# Redesigning a minibinder against a cyanobacterial DUF6883 protein

The target is a DUF6883 domain-containing protein from Cyanobacteriota, possibly one domain of a longer chain.

Target sequence: MKLPNGHLADLGNKIEEYSLNLNHQAGKNKAILFASKLGITLENAELLKQALKEAAINEDVIIQKTNEYGTHYNMKFWLQTEVGESLILAAWIIRSGETFPRLTNCYPVKK

Starting binder, a 75-residue helical miniprotein: NKEKRKRKMKIIEFFYEEMLELAAEFPKATMAMVEFFFQKYLNSVEDVDDDEKVMDLGYAYVGNMHIFLDELEDQ

Computed backbone of the complex, before any changes:
């Protein structure tokens, strides 16, 4: 299935604050992987943001869970750059009472 | 306040369950590994009063456990 209202997807600050932030204890492992596997850092963060916006419209998702916080979706897609390629997990939520997806996490995975 | 602490504890419990569910997908995962990442999460939110931040950190540490389990599976 496709992410509902994926054209309205909100990345928030997750990419800069966590996924690409080498100075954040919870995010630095993701930042290391993005840099080593794909050459993506804070300096070219728009490359990842554009890929996520396109994926939010075009890629398939699975419903991971529906609970009091909302409906959680998992997305996996291949991303290729000049440096390399990796499978990317992007996790989304449509919060209870809202109609658009918000990015909850994004990182390279092997499976 | 009591209601704020109750909401925070519910969020923390949700992410413990998420870690257990994630670990179930990886044959080499152990409960010691789940407890390690859960303790990291607990430490990160100890002085956090913002439910949004408690949620954000929960997602982040589940992701950190996923990355670790991916590497472990490769060995």
């Amino acid at each position: 299935m496709k992410l509902p209202n994926g054209h309205l997807a909100d990345l928030g600050n997750k990419i800069e604050e966590y996924s690409l932030n080498l100075n954040h204890q919870a995010g630095k492992n993701k930042a290391i992987l993005f840099a080593s596997k794909l050459g993506i850092t804070l300096e070219n963060a728009e490359l990842l943001k554009q890929a996520l916006k396109e994926a939010a419209i075009n890629e398939d998702v699975i419903i991971q869970k529906t609970n009091e916080y909302g409906t959680h979706y998992n997305m996996k897609f291949w991303l290729q750059t000049e440096v390399g390629e990796s499978l990317i997990l992007a996790a989304w939520i449509i919060r209870s009472g809202e109609t658009f997806p918000r990015l909850t996490n994004c990182y390279p995975v092997k499976k | 306040n009591k209601e704020k602490r109750k909401r925070k504890m519910k969020i923390i419990e949700f992410f413990y369950e998420e870690m257990l569910e994630l670990a179930a997908e990886f044959p080499k995962a152990t409960m010691a590994m789940v407890e390690f990442f859960f303790q990291k999460y607990l430490n990160s939110v100890e002085d956090v009063d913002d439910d949004e931040k408690v949620m954000d950190l929960g997602y982040a540490y589940v992701g950190n456990m996923h990355i670790f389990l991916d590497e472990l599976e490769d060995q």

The site spans helices, strands and loops. The binder's first helix meets target K65, E68 and Y69, while its third crosses target Y18, K30 and Y107 to reach K110.

All structures and binding effects here are computed predictions rather than measurements. Each variant is made from, and compared with, the baseline: the best design so far.

## I to Y at position 67

How does tyrosine fare here on the third helix? It is predicted to be severely damaging. Isoleucine nestles against target K30, L33 and Y107, whereas tyrosine retains only L33. The larger ring probably fits this space poorly.

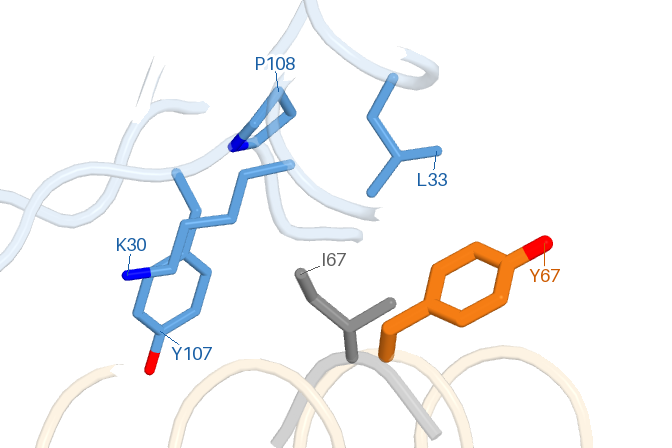
I to Y at position 67 near target K30, L33 and Y107, with the old side chain gray, the new orange and target residues blue. The close-ups each come from a single predicted structure, whose polar contacts are dashed; the text goes by what most predictions agree on, which may be fewer bonds.

## F to E at position 14

What happens when an acid replaces this first-helix ring? The predicted effect is strongly damaging. Phenylalanine rests against target Y69 and H72. The variant cannot be placed reliably on the target, so its contacts offer no explanation.

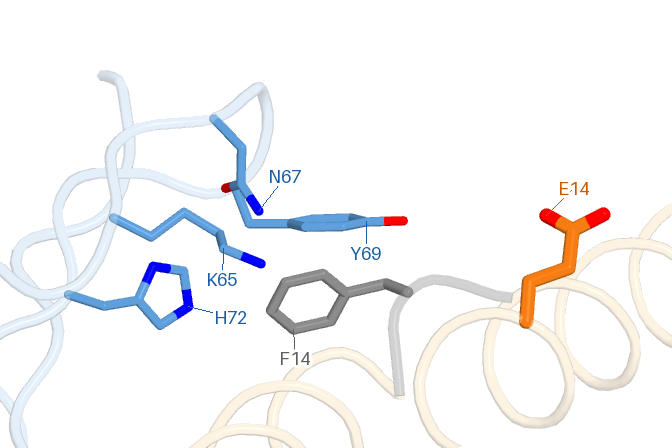
F to E at position 14, overlaid on the baseline pose, near target K65, N67, Y69 and H72.

## F to Y at position 14, L to I at 57, Y to E at 59, Y to F at 61

What do these changes do together? They are predicted to be very damaging. Binder Y14 touches target K65 and hydrogen-bonds to H72 but leaves Y69, while binder E59 loses tyrosine's contacts with target H72. Position 57 stays peripheral, and position 61 still meets target A26. No single change can be blamed.

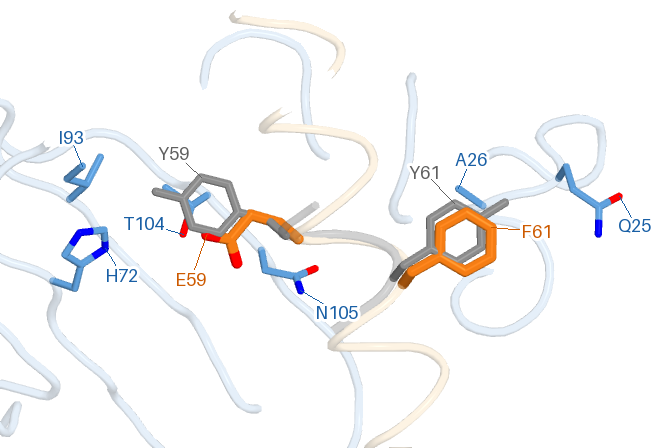
Y to E at position 59 and Y to F at 61, near target A26, H72, T104 and N105.

## H to M at position 66

Can methionine stand in for histidine? The swap is predicted to be highly damaging. Histidine hydrogen-bonds to target Y107 and lies against both Y107 and V109. Methionine merely touches Y107, suggesting that the polar ring matters.

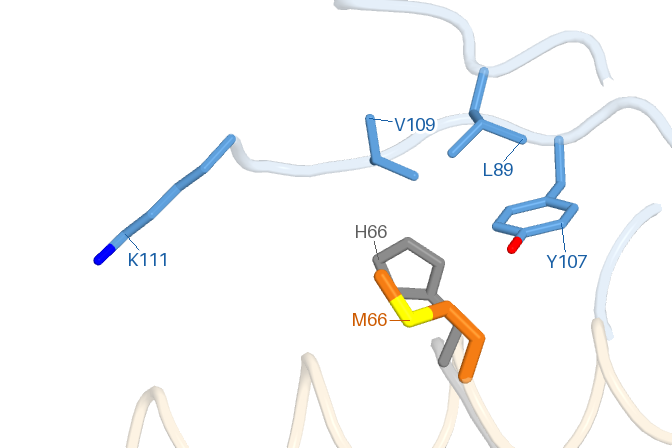
H to M at position 66, near target L89, Y107 and V109.

## E to D at position 21

Does this acid's length matter? Shortening it is predicted to be damaging. Both versions form a salt bridge with target K65, but binder F14 shifts from target Y69 to N67. The shorter reach may pull the first helix slightly out of place.

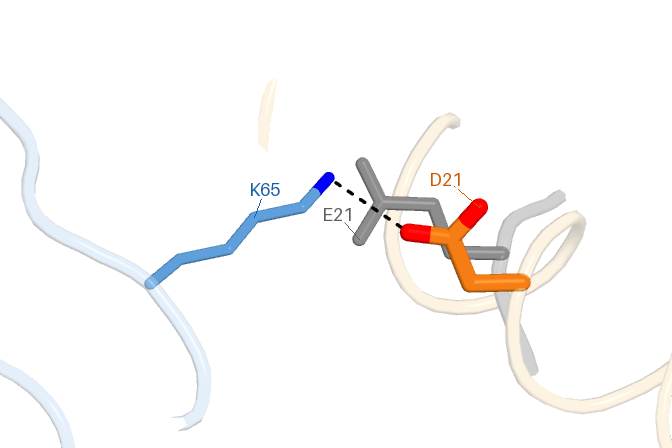
E to D at position 21, beside target K65.

## Y to L at position 59

How does leucine compare with tyrosine? It is severely damaging in the prediction. Leucine keeps the contact with target T104 and the backbone hydrogen bond to N105, but loses H72. Binder I11, F14 and N64 also lose contacts, so tyrosine may help seat both helices. The starting design remains the baseline.

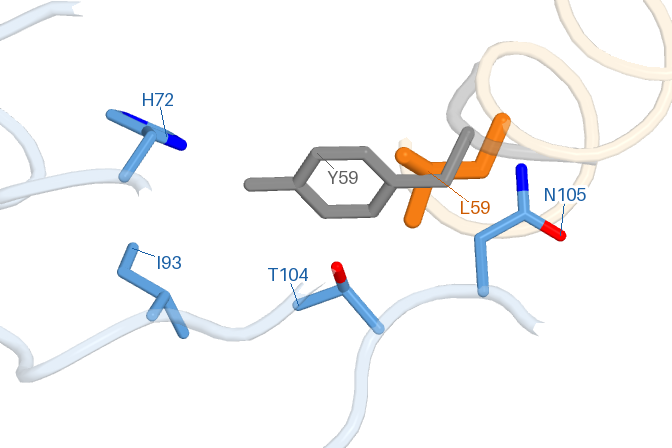
Y to L at position 59, near target H72, T104 and N105.

## F to E at position 14, M to P at 31, F to K at 36, A to N at 60

What does glutamate at position 14 do in different company? This combination is predicted to be advantageous, and all four changes enter the baseline.

Alanine at position 60 touches target Y18 and bonds to K30 through the backbone. Asparagine keeps both partners, adds target A26 and offers an amide suited to lysine. Binder E14 trades the ring's packing for a hydrogen bond to target N67, while positions 31 and 36 make no lasting contact before or after. Since E14 alone is damaging, its companions apparently compensate, though none is tested separately.

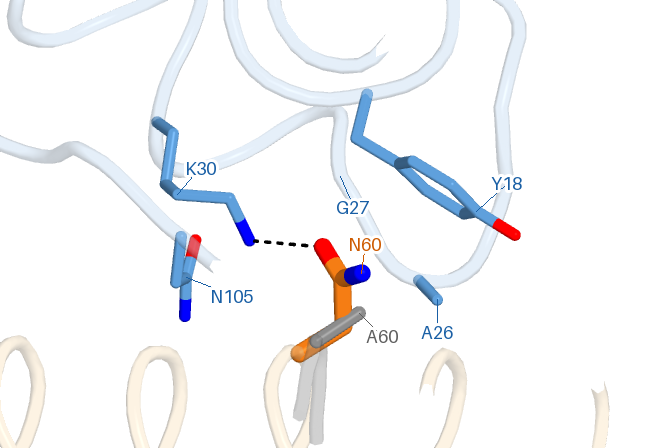
A to N at position 60, near target Y18, A26 and K30.

## E to I at position 52

What if this acid becomes hydrophobic? The change is predicted to be tolerated, leaving the baseline as it is. Glutamate pairs with target R95, which isoleucine only grazes, so that salt bridge appears dispensable.

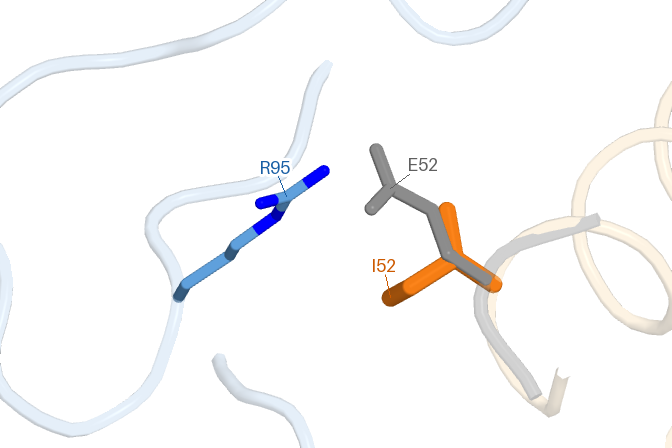
E to I at position 52, beside target R95.

## M to F at position 55

Does a ring suit this position? Phenylalanine is predicted to be advantageous and is carried forward. Both side chains lean on target Y69, but a rigid aromatic ring plausibly matches tyrosine better than flexible methionine does. Binder K10 and D56 also gain packing against target E68 and K14, respectively. Binder Y59 loses target H72, so that contact alone is unlikely to explain its value.

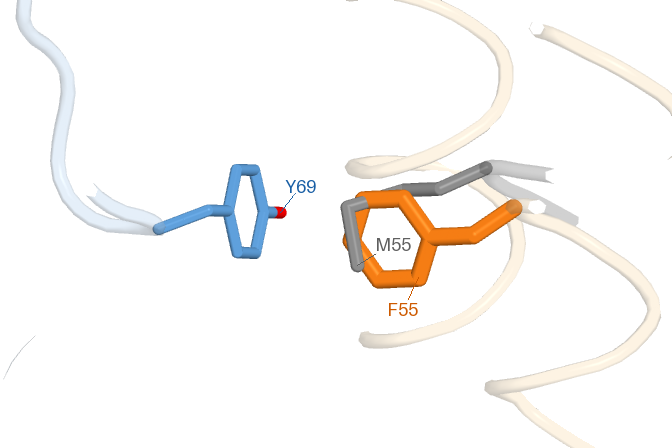
M to F at position 55, beside target Y69.

## N to E at position 64

How does a negative charge fare here? It is predicted to be tolerated, with no clear gain, and is not kept. Asparagine hydrogen-bonds to the backbone of target A26. Glutamate instead touches A26 and N29 and bonds to the latter, apparently an even trade.

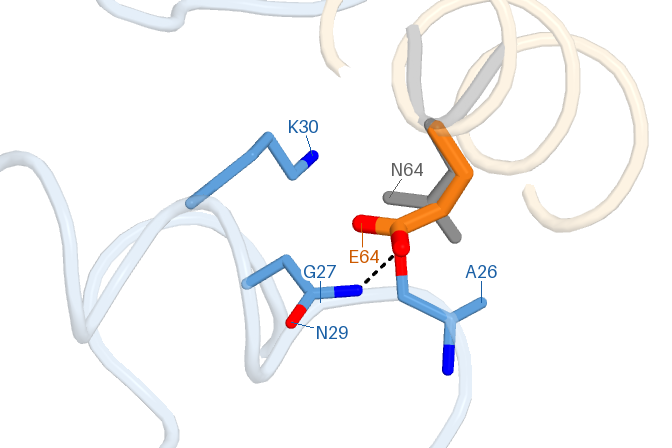
N to E at position 64, near target A26, N29 and K30.

## E to N at position 18

What follows from removing this charge? The modelled change is tolerated, though the baseline retains glutamate. The salt bridge to target K65 becomes a hydrogen bond, while binder E21 pairs with that lysine and may compensate.

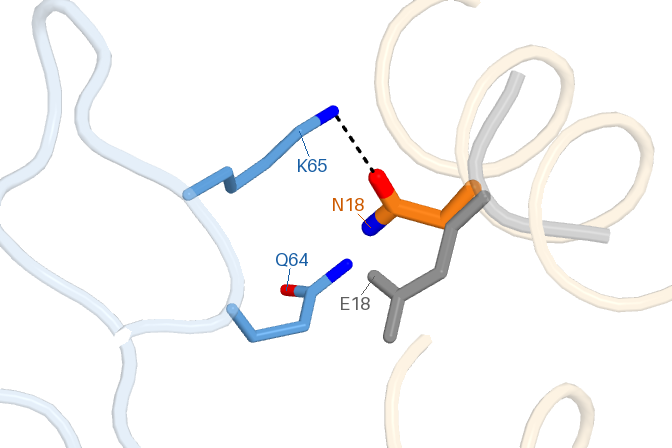
E to N at position 18, near target Q64 and K65.

## D to E at position 70

What difference does one more carbon make? The longer acid is predicted to be advantageous and joins the baseline. Aspartate touches target K110 and hydrogen-bonds to its backbone. Glutamate does the same, adding contact with V109 and a bond to the K111 backbone. Its reach seems to secure the end of the target chain, outweighing some packing lost by binder H66 and I67.

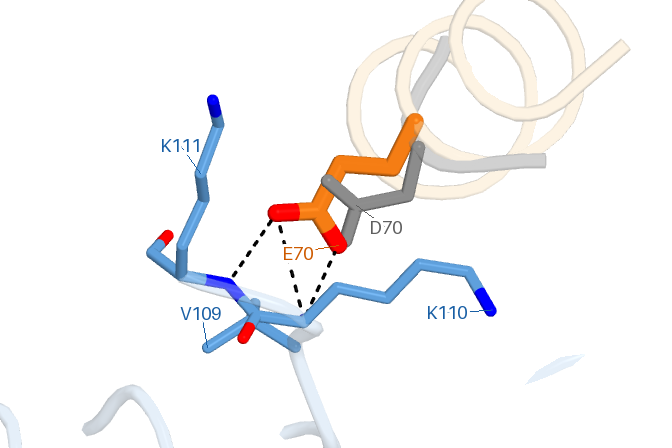
D to E at position 70, near target V109, K110 and K111.

## E to D at position 52

Does a shorter acid serve here? Aspartate is predicted to be tolerated, with no benefit to carry forward. Either acid forms the salt bridge with target R95.

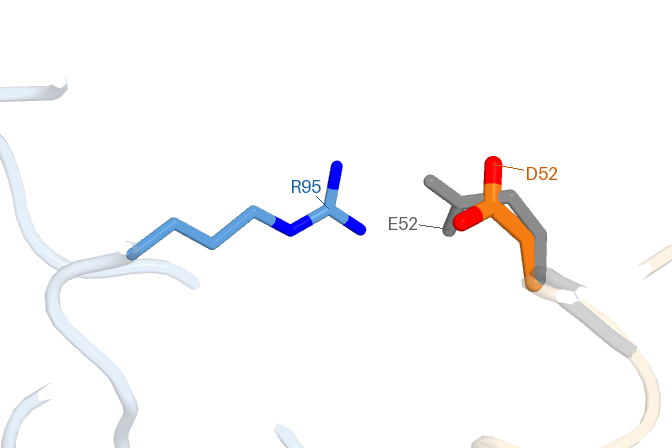
E to D at position 52, beside target R95.

## E to F at position 14, N to V at 60, Y to W at 61, D to E at 74

How does this set compare with the baseline? It is predicted to be tolerated overall and is not adopted. Binder F14 exchanges polar bonds to target K65 and N67 for packing against K65 and H72, keeping Y69. Binder V60 loses the hydrogen bond to target K30, W61 stays against target A26, and E74 touches target K110 without the salt bridge. Gains and losses may cancel.

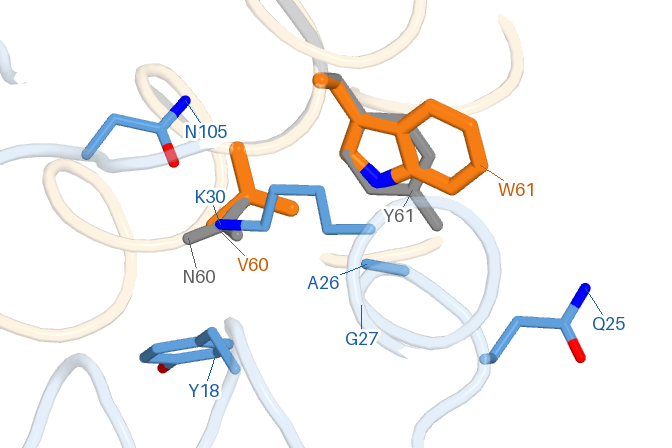
N to V at position 60 and Y to W at 61, near target Y18, A26 and K30.

## E to R at position 14

What does reversing this charge do? Arginine is predicted to be tolerated, and glutamate stays. Both touch target Y69, but arginine hydrogen-bonds to H72 instead of N67 and puts a positive charge near K65. That lysine loses its salt bridges to binder positions 14 and 18 and pairs with binder E21, which may soften the cost.

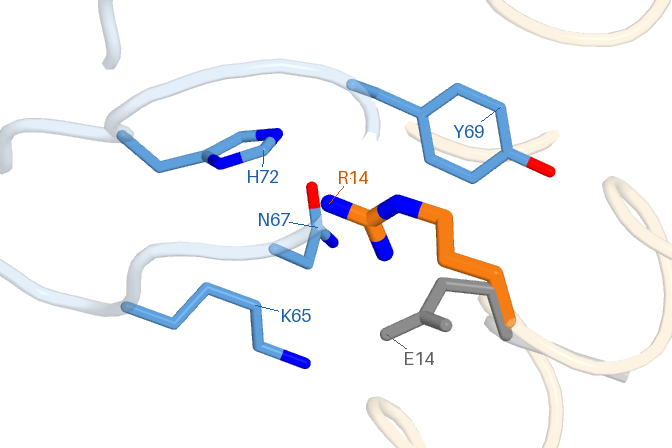
E to R at position 14, near target K65, N67, Y69 and H72.

## K to N at position 10, N to F at 60, I to L at 67, D to Q at 74

What is the joint effect of these changes? The variant is predicted to be heavily damaging. Positions 10 and 74 lose their salt bridges to target E68 and K110. Binder F60 lies against target Y18 and H24 but gives up the bond to K30, while binder L67 keeps isoleucine's partners and adds target K30. The lost polar interactions are a plausible cause, but their effects cannot be separated.

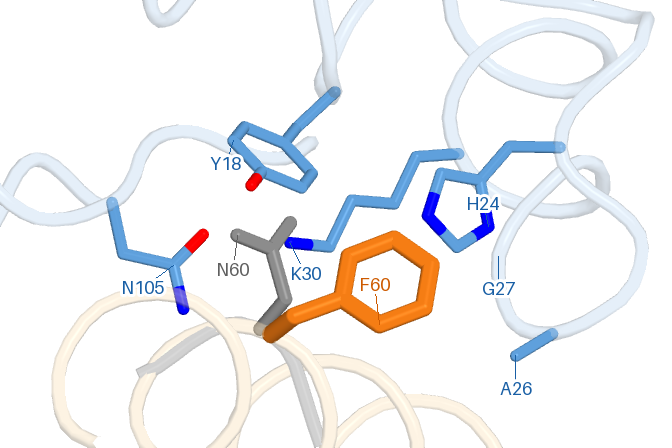
N to F at position 60, near target Y18, H24 and K30.

## I to F at position 67

How does a ring without tyrosine's hydroxyl fare? Phenylalanine is predicted to be damaging. It keeps isoleucine's contact with target L33 but loses Y107, as tyrosine does, pointing to ring shape as a shared problem.

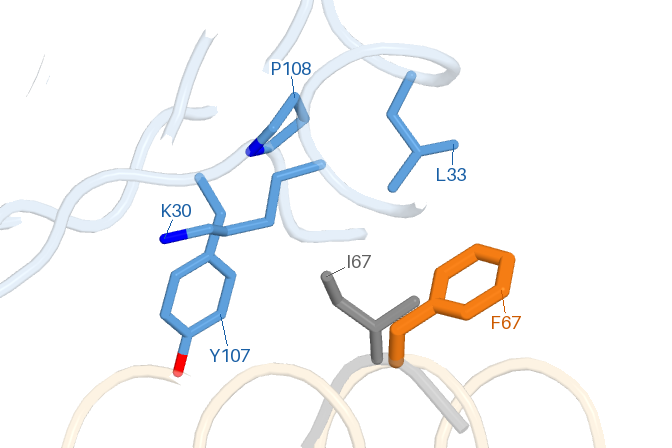
I to F at position 67, near target K30, L33 and Y107.

## The final design and what the target wants

The best design overall is: NKEKRKRKMKIIEEFYEEMLELAAEFPKATPAMVEKFFQKYLNSVEDVDDDEKVFDLGYNYVGNMHIFLEELEDQ

It carries F to E at position 14, M to P at 31, F to K at 36, M to F at 55, A to N at 60 and D to E at 70. It is predicted to be far better than the start, with a confidently modelled interface.

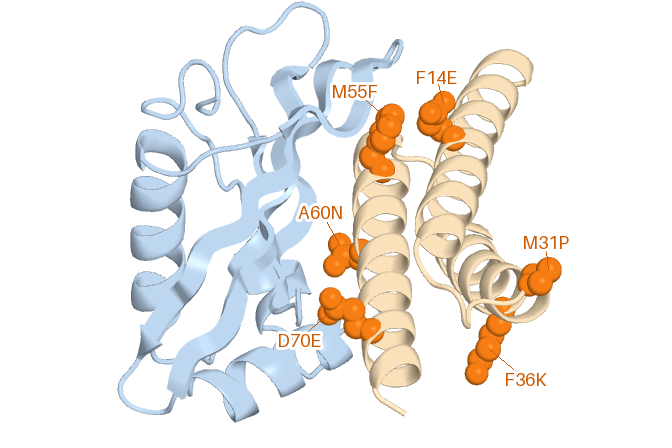
The final complex, with the target pale blue, the binder pale orange and the changed side chains as orange spheres.

The predictions favor a third helix that carries most of the interface: phenylalanine at position 55 against target Y69, tyrosine at 59 over target T104, histidine at 66 bonded to target Y107, and compact isoleucine at 67 against target L33 and Y107. They also favor glutamate at 70, long enough to reach the backbone of target K110 and K111. Asparagine at 60 appears to suit target K30, though the evidence comes only from combined changes.

On the first helix, the favored design offers glutamates to target K65 and a lysine to target E68. Positions 18, 52 and 64 accept the alternatives tried, while position 14 depends on its context. The predictions argue against aromatic rings at 67, leucine at 59, methionine at 66, aspartate at 21 and glutamate introduced alone at 14.